The target is 30S ribosomal protein S24e from the DPANN group.

Target sequence: MTHKKGDKVFILSEDLSLEIIVSGIHNIGDRKEVELRVKTGEGDKERIETYALNYFGAEARITENVLVGLYTSPSGVDYHVGSNGVSLTYTAPRKYLILREKLYDKIMLERKLSHEKNL

Starting minibinder sequence: QNIYDMSVDEQEEFIKELVKNGDVDKLKIFKNDAKQYSKKDNGIAEYLDILYNLEEELKKSDDPEFKKLLKKVEKDKKEVEKELEEKLKKL

Backbone model:
């Protein structure tokens, strides 16, 4: 998935809701360094952790079941994303949903409206 | 241009440009590539994002070729929404 700085990705499972923010994209010579902020929980139980993807092929273990990494092409070395963007790989169980912000917001609005109809 | 080389904003601008230029054939190719790409990893959600963007832009045109494509987009959207809803019920 290709992102710009400030993009959000949501990972949903039965027991888990993660908000991953691409908080920084930095070009260091011919490689990228990416900062991620991961939010879990809400209110007083909200936790925010920061991860750095700062070497070729870097990966961060967000949870036991979720990895986020820098995308490397099958050819190995040429990564053709513009200076303001980055492509990330998300490794998670197939039953997990991985959603961009726009779709996540749409789903949550639809759930809210459906719940209100059932009142 | 490849879907994996574009952010959401870049995909939106690409679709807008193709509709503005009347390029139905490239829109069909882009939709089919998105569908095939989506089968590999996170498939359903990313394809649905693209289907919503295509629907939004195609609705703005009166061109009969775009109206035909819109019907196919709406059909695929309904199928993917149903699959997504089934997955959400398990959460």
């Amino acid at each position: 998935m290709t992102h710009k700085k400030g993009d959000k990705v949501f990972i949903l499972s039965e027991d888990l809701s993660l908000e991953i923010i691409v908080s920084g994209i930095h070009n260091i010579g011919d490689r990228k360094e990416v900062e991620l902020r991961v939010k879990t929980g809400e209110g007083d139980k909200e936790r925010i952790e920061t991860y750095a993807l700062n070497y070729f092929g870097a990966e961060a273990r967000i949870t036991e079941n979720v990895l986020v990494g820098l995308y490397t092409s099958p050819s190995g070395v040429d990564y053709h994303v513009g200076s303001n963007g980055v492509s990330l790989t998300y490794t998670a169980p197939r039953k997990y949903l991985i959603l961009r912000e726009k779709l996540y917001d749409k789903i949550m609005l639809e759930r809210k409206l459906s719940h209100e109809k059932n009142l | 241009q490849n879907i994996y080389d574009m952010s959401v904003d870049e995909q939106e601008e690409f679709i807008k440009e193709l509709v503005k230029n009347g390029d139905v054939d490239k829109l069909k190719i882009f939709k089919n590539d998105a569908k095939q790409y989506s089968k590999k990893d996170n498939g359903i959600a990313e394809y649905l994002d693209i289907l919503y963007n295509l629907e939004e832009e195609l609705k703005k045109s009166d061109d009969p070729e775009f109206k035909k494509l819109l019907k196919k987009v709406e059909k695929d959207k309904k199928e993917v929404e149903k699959e997504l809803e089934e997955k959400l019920k398990k959460l």

Binding has not been measured, and every structure and effect described here comes from computational prediction.

## Methionine at 45

What happens when the binder takes the substitution A45M? Predicted binding is greatly reduced. The small alanine in helix 3 rests against target L99, and with methionine the model cannot place the binder reliably. The longer side chain probably lacks room here. The starting design remains the parent sequence, against which the next mutant is compared.

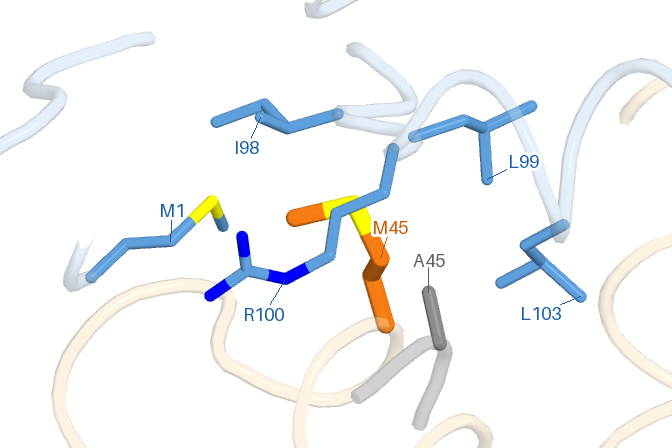
A45M near target I98, L99 and R100, with the old side chain in gray, the new one in orange and target residues in blue. Throughout, dashed lines are the polar contacts of just the one model drawn; the text follows the consensus of the predictions, so the two can differ.

## Tryptophan at 91

How does L91W, at the binder's C-terminus, fare? It is expected to hurt. Leucine lies against target L12 and S13, while tryptophan keeps both and also reaches E14 and L97. Binder K87, however, loses its contact with target L97, so the large ring may be displacing a useful neighbor.

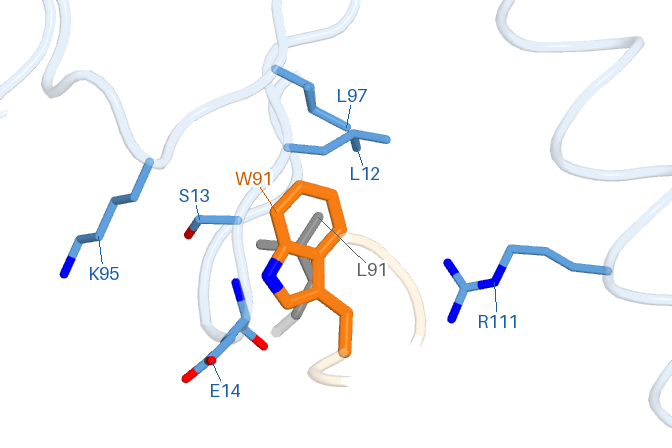
L91W with target L12, S13, E14 and L97.

## Positions 49 and 56

What do D49Q and E56L do together in helix 3? They reduce predicted binding. In the parent sequence, D49 touches target L103, and E56 has no lasting partner on the target. The mutant removes two negative charges and yields no dependable model of the complex, so neither substitution can be singled out.

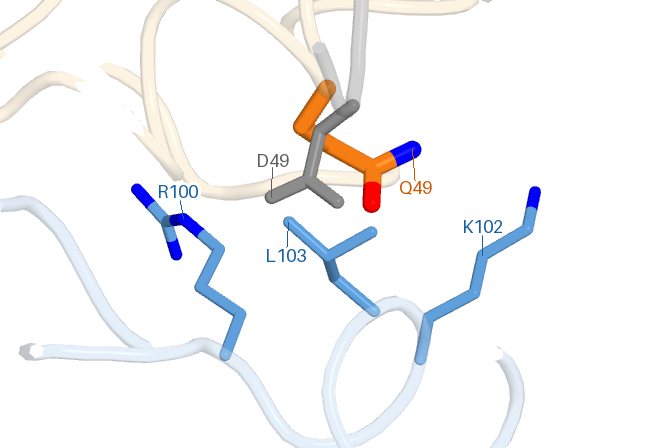
D49Q with target R100, K102 and L103.

## Positions 6 and 48

And M6R combined with L48M? Predicted binding is reduced. Binder M6, in the N-terminal loop, only grazes target T2 and R100, whereas L48 in helix 3 makes a hydrophobic contact with target L103. The mutant's placement is uncertain. A positive charge near R100 or a more flexible side chain against L103 could be responsible.

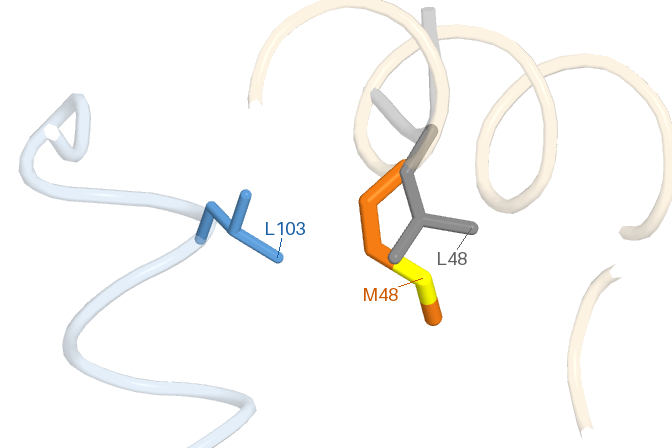
L48M with target L103.

## Positions 42 and 84

What is the effect of N42E with L84Y? The pair is expected to hurt. The binder's loop residue N42 sits against target I98, and L84 in helix 4 meets target L97 and I107. A charge and a bulky polar ring may both be awkward beside these hydrophobic partners, but no reliable arrangement emerges to show which matters.

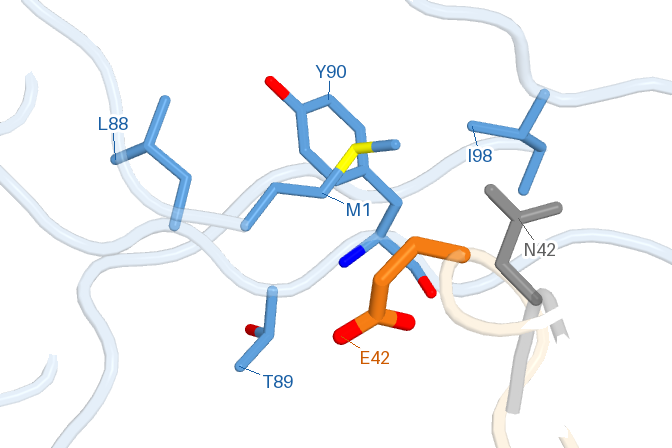
N42E with target M1, Y90 and I98.

## Alanine at 46

What does E46A do in the binder's helix 3? Predicted binding falls sharply. Glutamate forms a salt bridge with target R100, which alanine cannot make, and the model no longer settles on a position for the binder. This suggests that the charge pair is an important anchor.

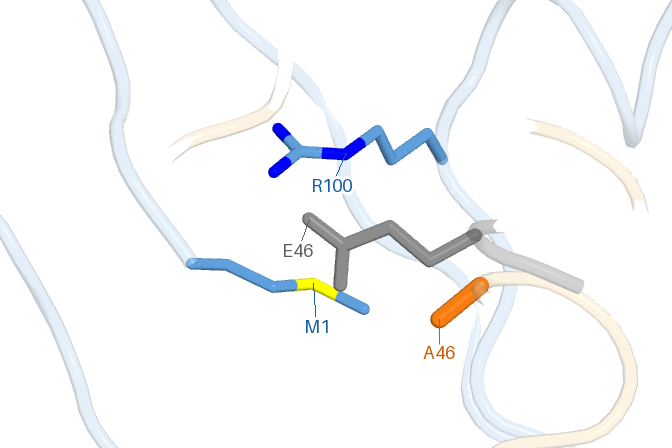
E46A with target M1 and R100.

## Aspartate at 46

How does E46D compare with the parent sequence? Predicted binding is reduced, though less than with alanine. Aspartate retains the salt bridge to target R100 and also touches target M1. It is one carbon shorter than glutamate, so the likely lesson is that reach matters as well as charge.

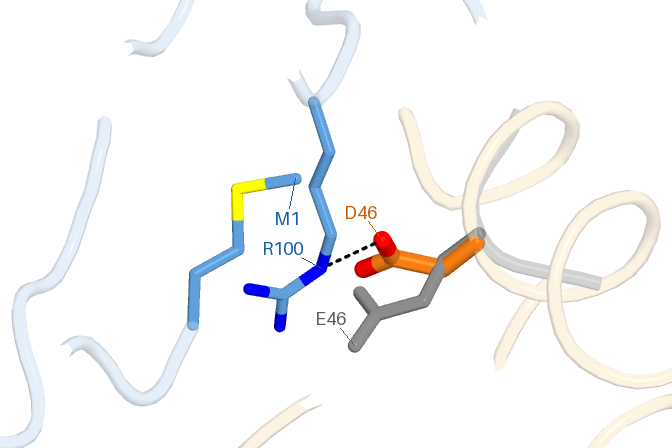
E46D with target M1 and R100.

## Positions 50 and 66

What comes of I50V together with F66L? Predicted binding is improved, and this mutant becomes the parent sequence. Neither position, in binder helices 3 and 4 respectively, contacts the target consistently before or after. Binder S7 does gain a contact with target T2. The smaller side chains may adjust how the binder's helices fit together, but the contacts do not establish a cause or say which substitution helps.

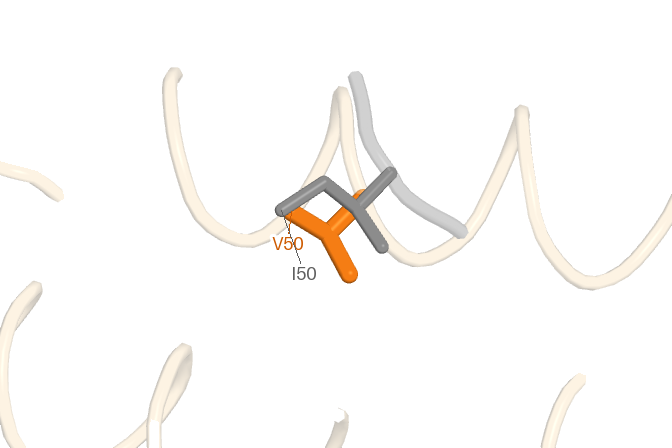
I50V, with no target residue close enough to be drawn.

## Positions 48 and 88

How does the binder respond to L48I and L88F? Predicted binding is greatly reduced. L48 lies on target L103, while L88 in helix 4 fits against target L97 and I107 and makes a backbone hydrogen bond to R111. The mutant has no trustworthy placement. Both replacements are hydrophobic, so side-chain shape probably matters at one or both sites.

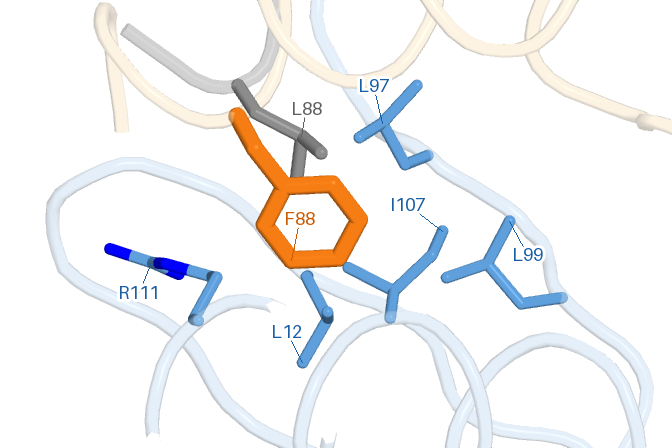
L88F with target L97, I107 and R111.

## Aspartate at 42

What about N42D in the binder's loop? It is expected to hurt. In the current parent sequence, asparagine hydrogen-bonds to the backbone of target P93 and rests against R94 and I98. Aspartate merely brushes R94. Binder A45 also loses target L99, although E46 picks up target M1. Asparagine's amide can donate a hydrogen bond to a backbone carbonyl and aspartate cannot, which plausibly explains the loss.

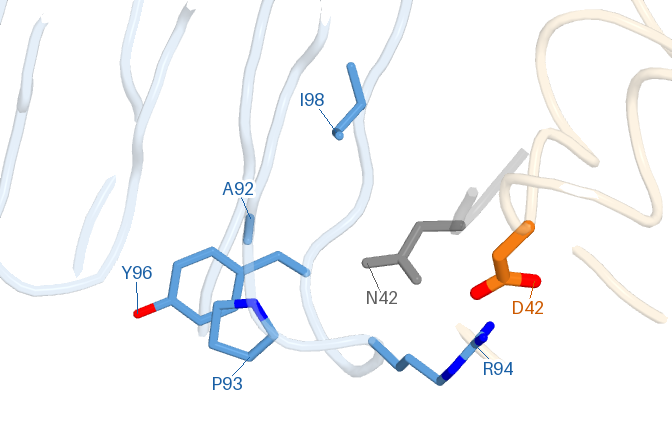
N42D with target P93, R94 and I98.

## Lysine at 10

What follows from E10K in the binder's helix 1? Predicted binding drops steeply, and the complex can no longer be modelled with confidence. Glutamate makes only marginal contact with target T2, too little to explain so large an effect. Reversing the charge may be unfavorable near a target surface rich in lysine and arginine.

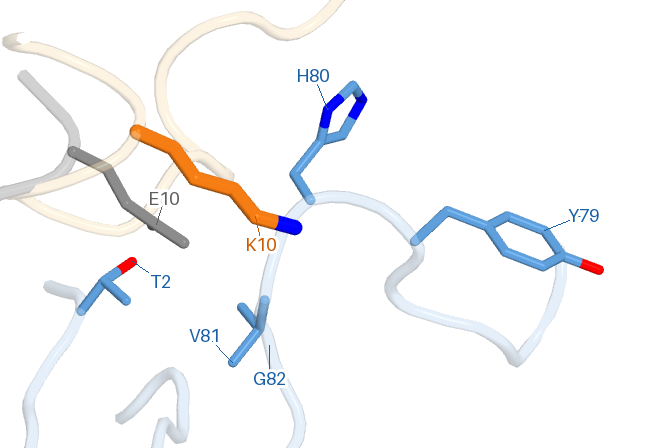
E10K with target T2, Y79, H80 and V81.

## Leucine at 4

What does Y4L change in the binder's N-terminal loop? Predicted binding is essentially unchanged, and the parent sequence keeps tyrosine. Both residues make backbone hydrogen bonds to target T2 and S87, which apparently do not need the aromatic ring. Elsewhere, binder E46 gains a contact with target M1, and binder S7 loses one with target T2.

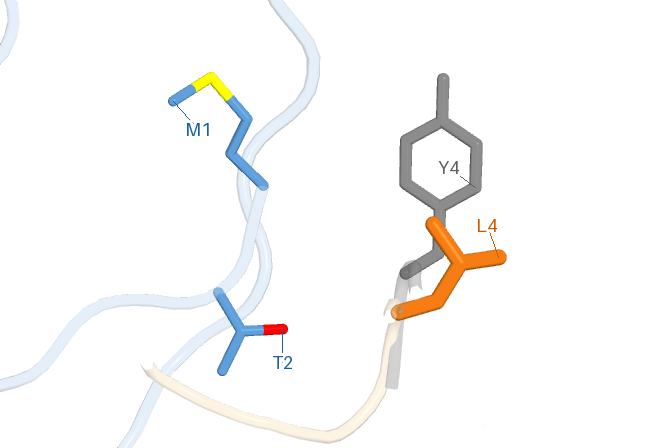
Y4L with target M1 and T2.

## Leucine at 49

How does D49L fare in helix 3? Predicted binding is reduced. Aspartate touches target L103, but leucine lies against R100 and K102 instead. Binder E12 gains a salt bridge to target K102, and E46 adds contacts with target M1 and R100, while binder S7 loses target T2. The gains do not compensate. An acid may suit these basic surroundings better, which also fits the earlier mutant containing D49Q.

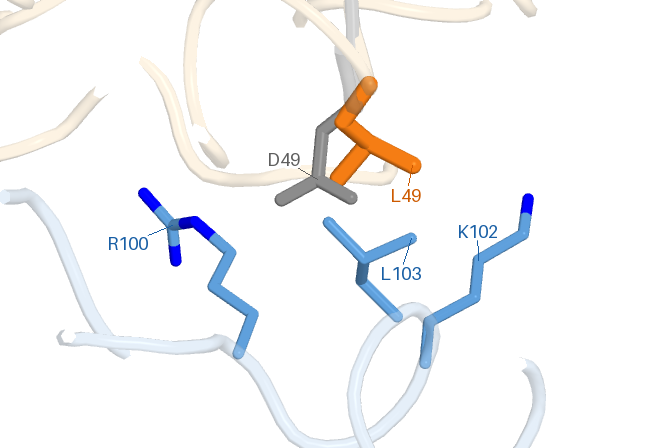
D49L with target R100, K102 and L103.

## Glutamate at 45

What is the result of A45E? It is expected to hurt. Where alanine touches only target L99, glutamate spreads across L97, I98 and L99. Binder K87 gains a hydrogen bond to the backbone of target R94, and binder S7 loses target T2. Crowding a charged group against three hydrophobic residues probably costs more than the extra contact returns.

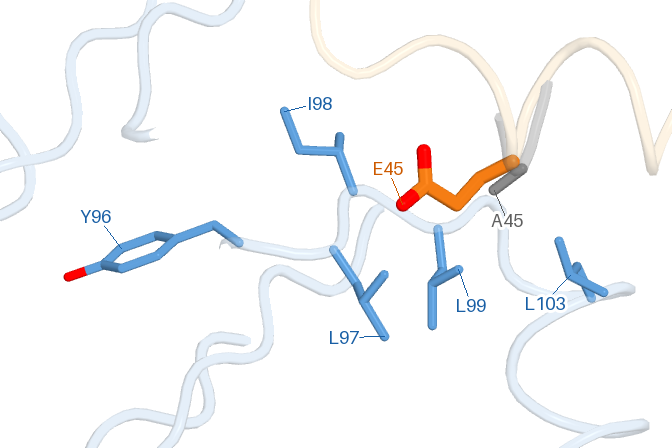
A45E with target L97, I98 and L99.

## Asparagine at 7

What does S7N do in the binder's N-terminal loop? It improves predicted binding and is carried into the parent sequence alongside I50V and F66L. Serine sits against target T2 and K4, whereas asparagine meets H3. The larger polar side chain may fit the start of the target chain better, although this shift in contacts is not a full explanation.

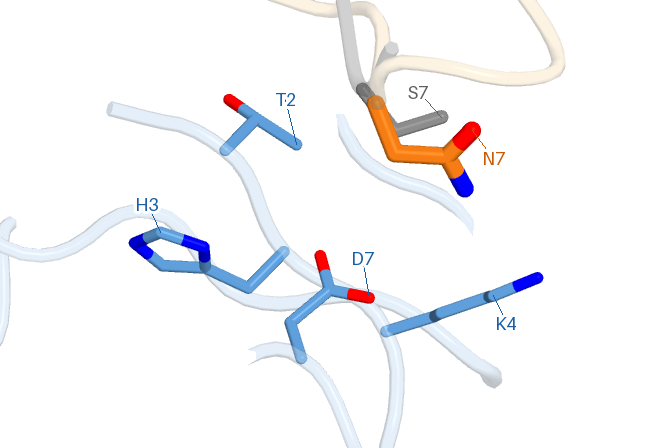
S7N with target T2, H3 and K4.

## Aspartate at 45

How does A45D turn out? Predicted binding is greatly reduced. Aspartate keeps alanine's contact with target L99, adds L103 and hydrogen-bonds to the backbone of R100, while binder E12 gains a salt bridge to target K102. Burying a charge between leucines may outweigh all of this. Since the longer glutamate hurts less, size alone cannot account for the results here.

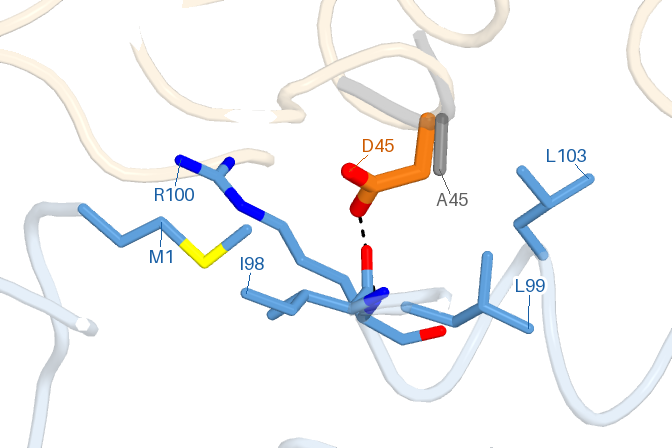
A45D with target L99, R100 and L103.

## Methionine at 46

What happens with E46M? Predicted binding suffers a large drop. Methionine touches target M1 but gives up the salt bridge to R100, and an added contact between binder L88 and target R111 does not make up for it. Both uncharged replacements at 46 do worse than aspartate, pointing to a need for the negative charge.

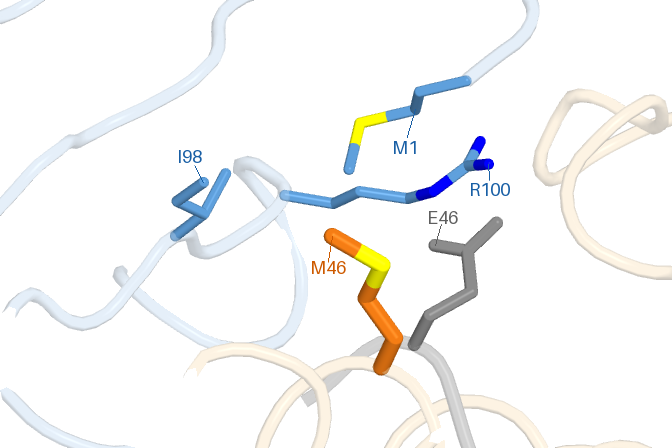
E46M with target M1 and R100.

## Glycine at 45

And what of A45G? It is expected to help, and glycine joins the parent sequence. Alanine presses on target L99, while glycine only skims I98, L99 and L103. Glycine usually destabilizes a helix, but here losing the methyl group may let helix 3 settle more comfortably against the target. That fits the reduced predicted binding of every larger residue tried at 45.

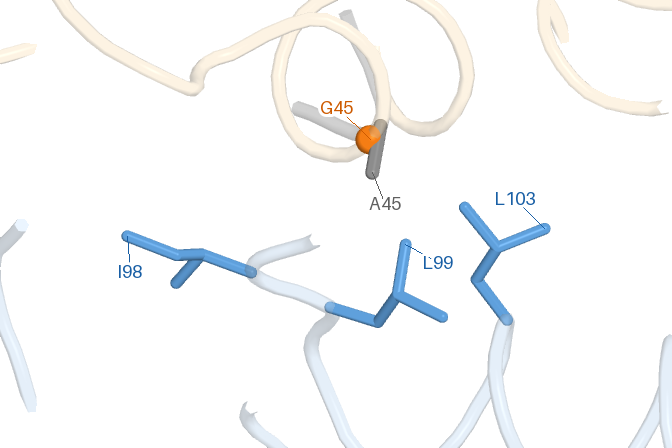
A45G with target I98, L99 and L103.

## Phenylalanine at 37

What does Y37F do in the binder's helix 2? Predicted binding stays about the same, so tyrosine is retained. Tyrosine hydrogen-bonds to the backbone of target M1, and phenylalanine, lacking the hydroxyl, is left with only faint contact there. That bond appears to contribute little.

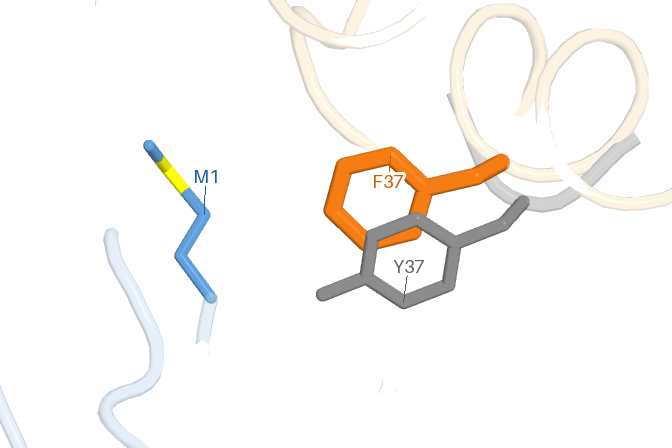
Y37F with target M1.

## What the target favors

The best design overall carries S7N, A45G, I50V and F66L. Its predicted binding is greatly improved over the starting design, and its interface is modelled with confidence.

Final sequence: QNIYDMNVDEQEEFIKELVKNGDVDKLKIFKNDAKQYSKKDNGIGEYLDVLYNLEEELKKSDDPELKKLLKKVEKDKKEVEKELEEKLKKL

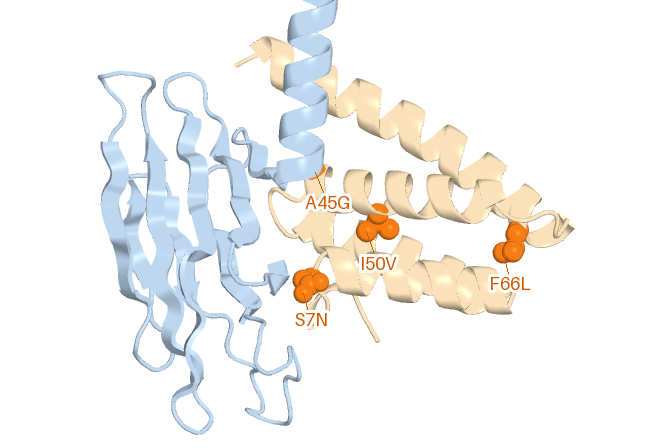
The whole final complex, with the target in pale blue, the binder in pale orange and side chains that differ from the start as orange spheres.

The predictions favor a binder with glutamate at 46 to pair with target R100, asparagine at 42 to hydrogen-bond to the backbone of target P93, R94 and Y96, and glycine at 45, facing target I98, L99 and L103. The acidic residues at binder positions 10 and 49 are also worth keeping.

Binder leucines supply much of the hydrophobic contact: L48 on target L103, L84 and L88 on target L97 and I107, and L91 on target L12, S13 and L97. The first three were changed only in double mutants, so their individual importance is uncertain.

At the target's N-terminus, the predictions prefer asparagine to serine at binder position 7, beside target T2 and H3, and binder D9 pairs with target K4 in the final model. Binder positions 4 and 37 tolerate leucine and phenylalanine respectively. Away from the interface, V50 and L66 are favored as a pair.

The predictions argue against bulk or negative charge at 45, a shorter or uncharged residue at 46, aspartate at 42, lysine at 10, leucine at 49 and tryptophan at 91. On this target, additional contacts often accompany reduced predicted binding, so each side chain is best judged by how its size and chemistry suit its site.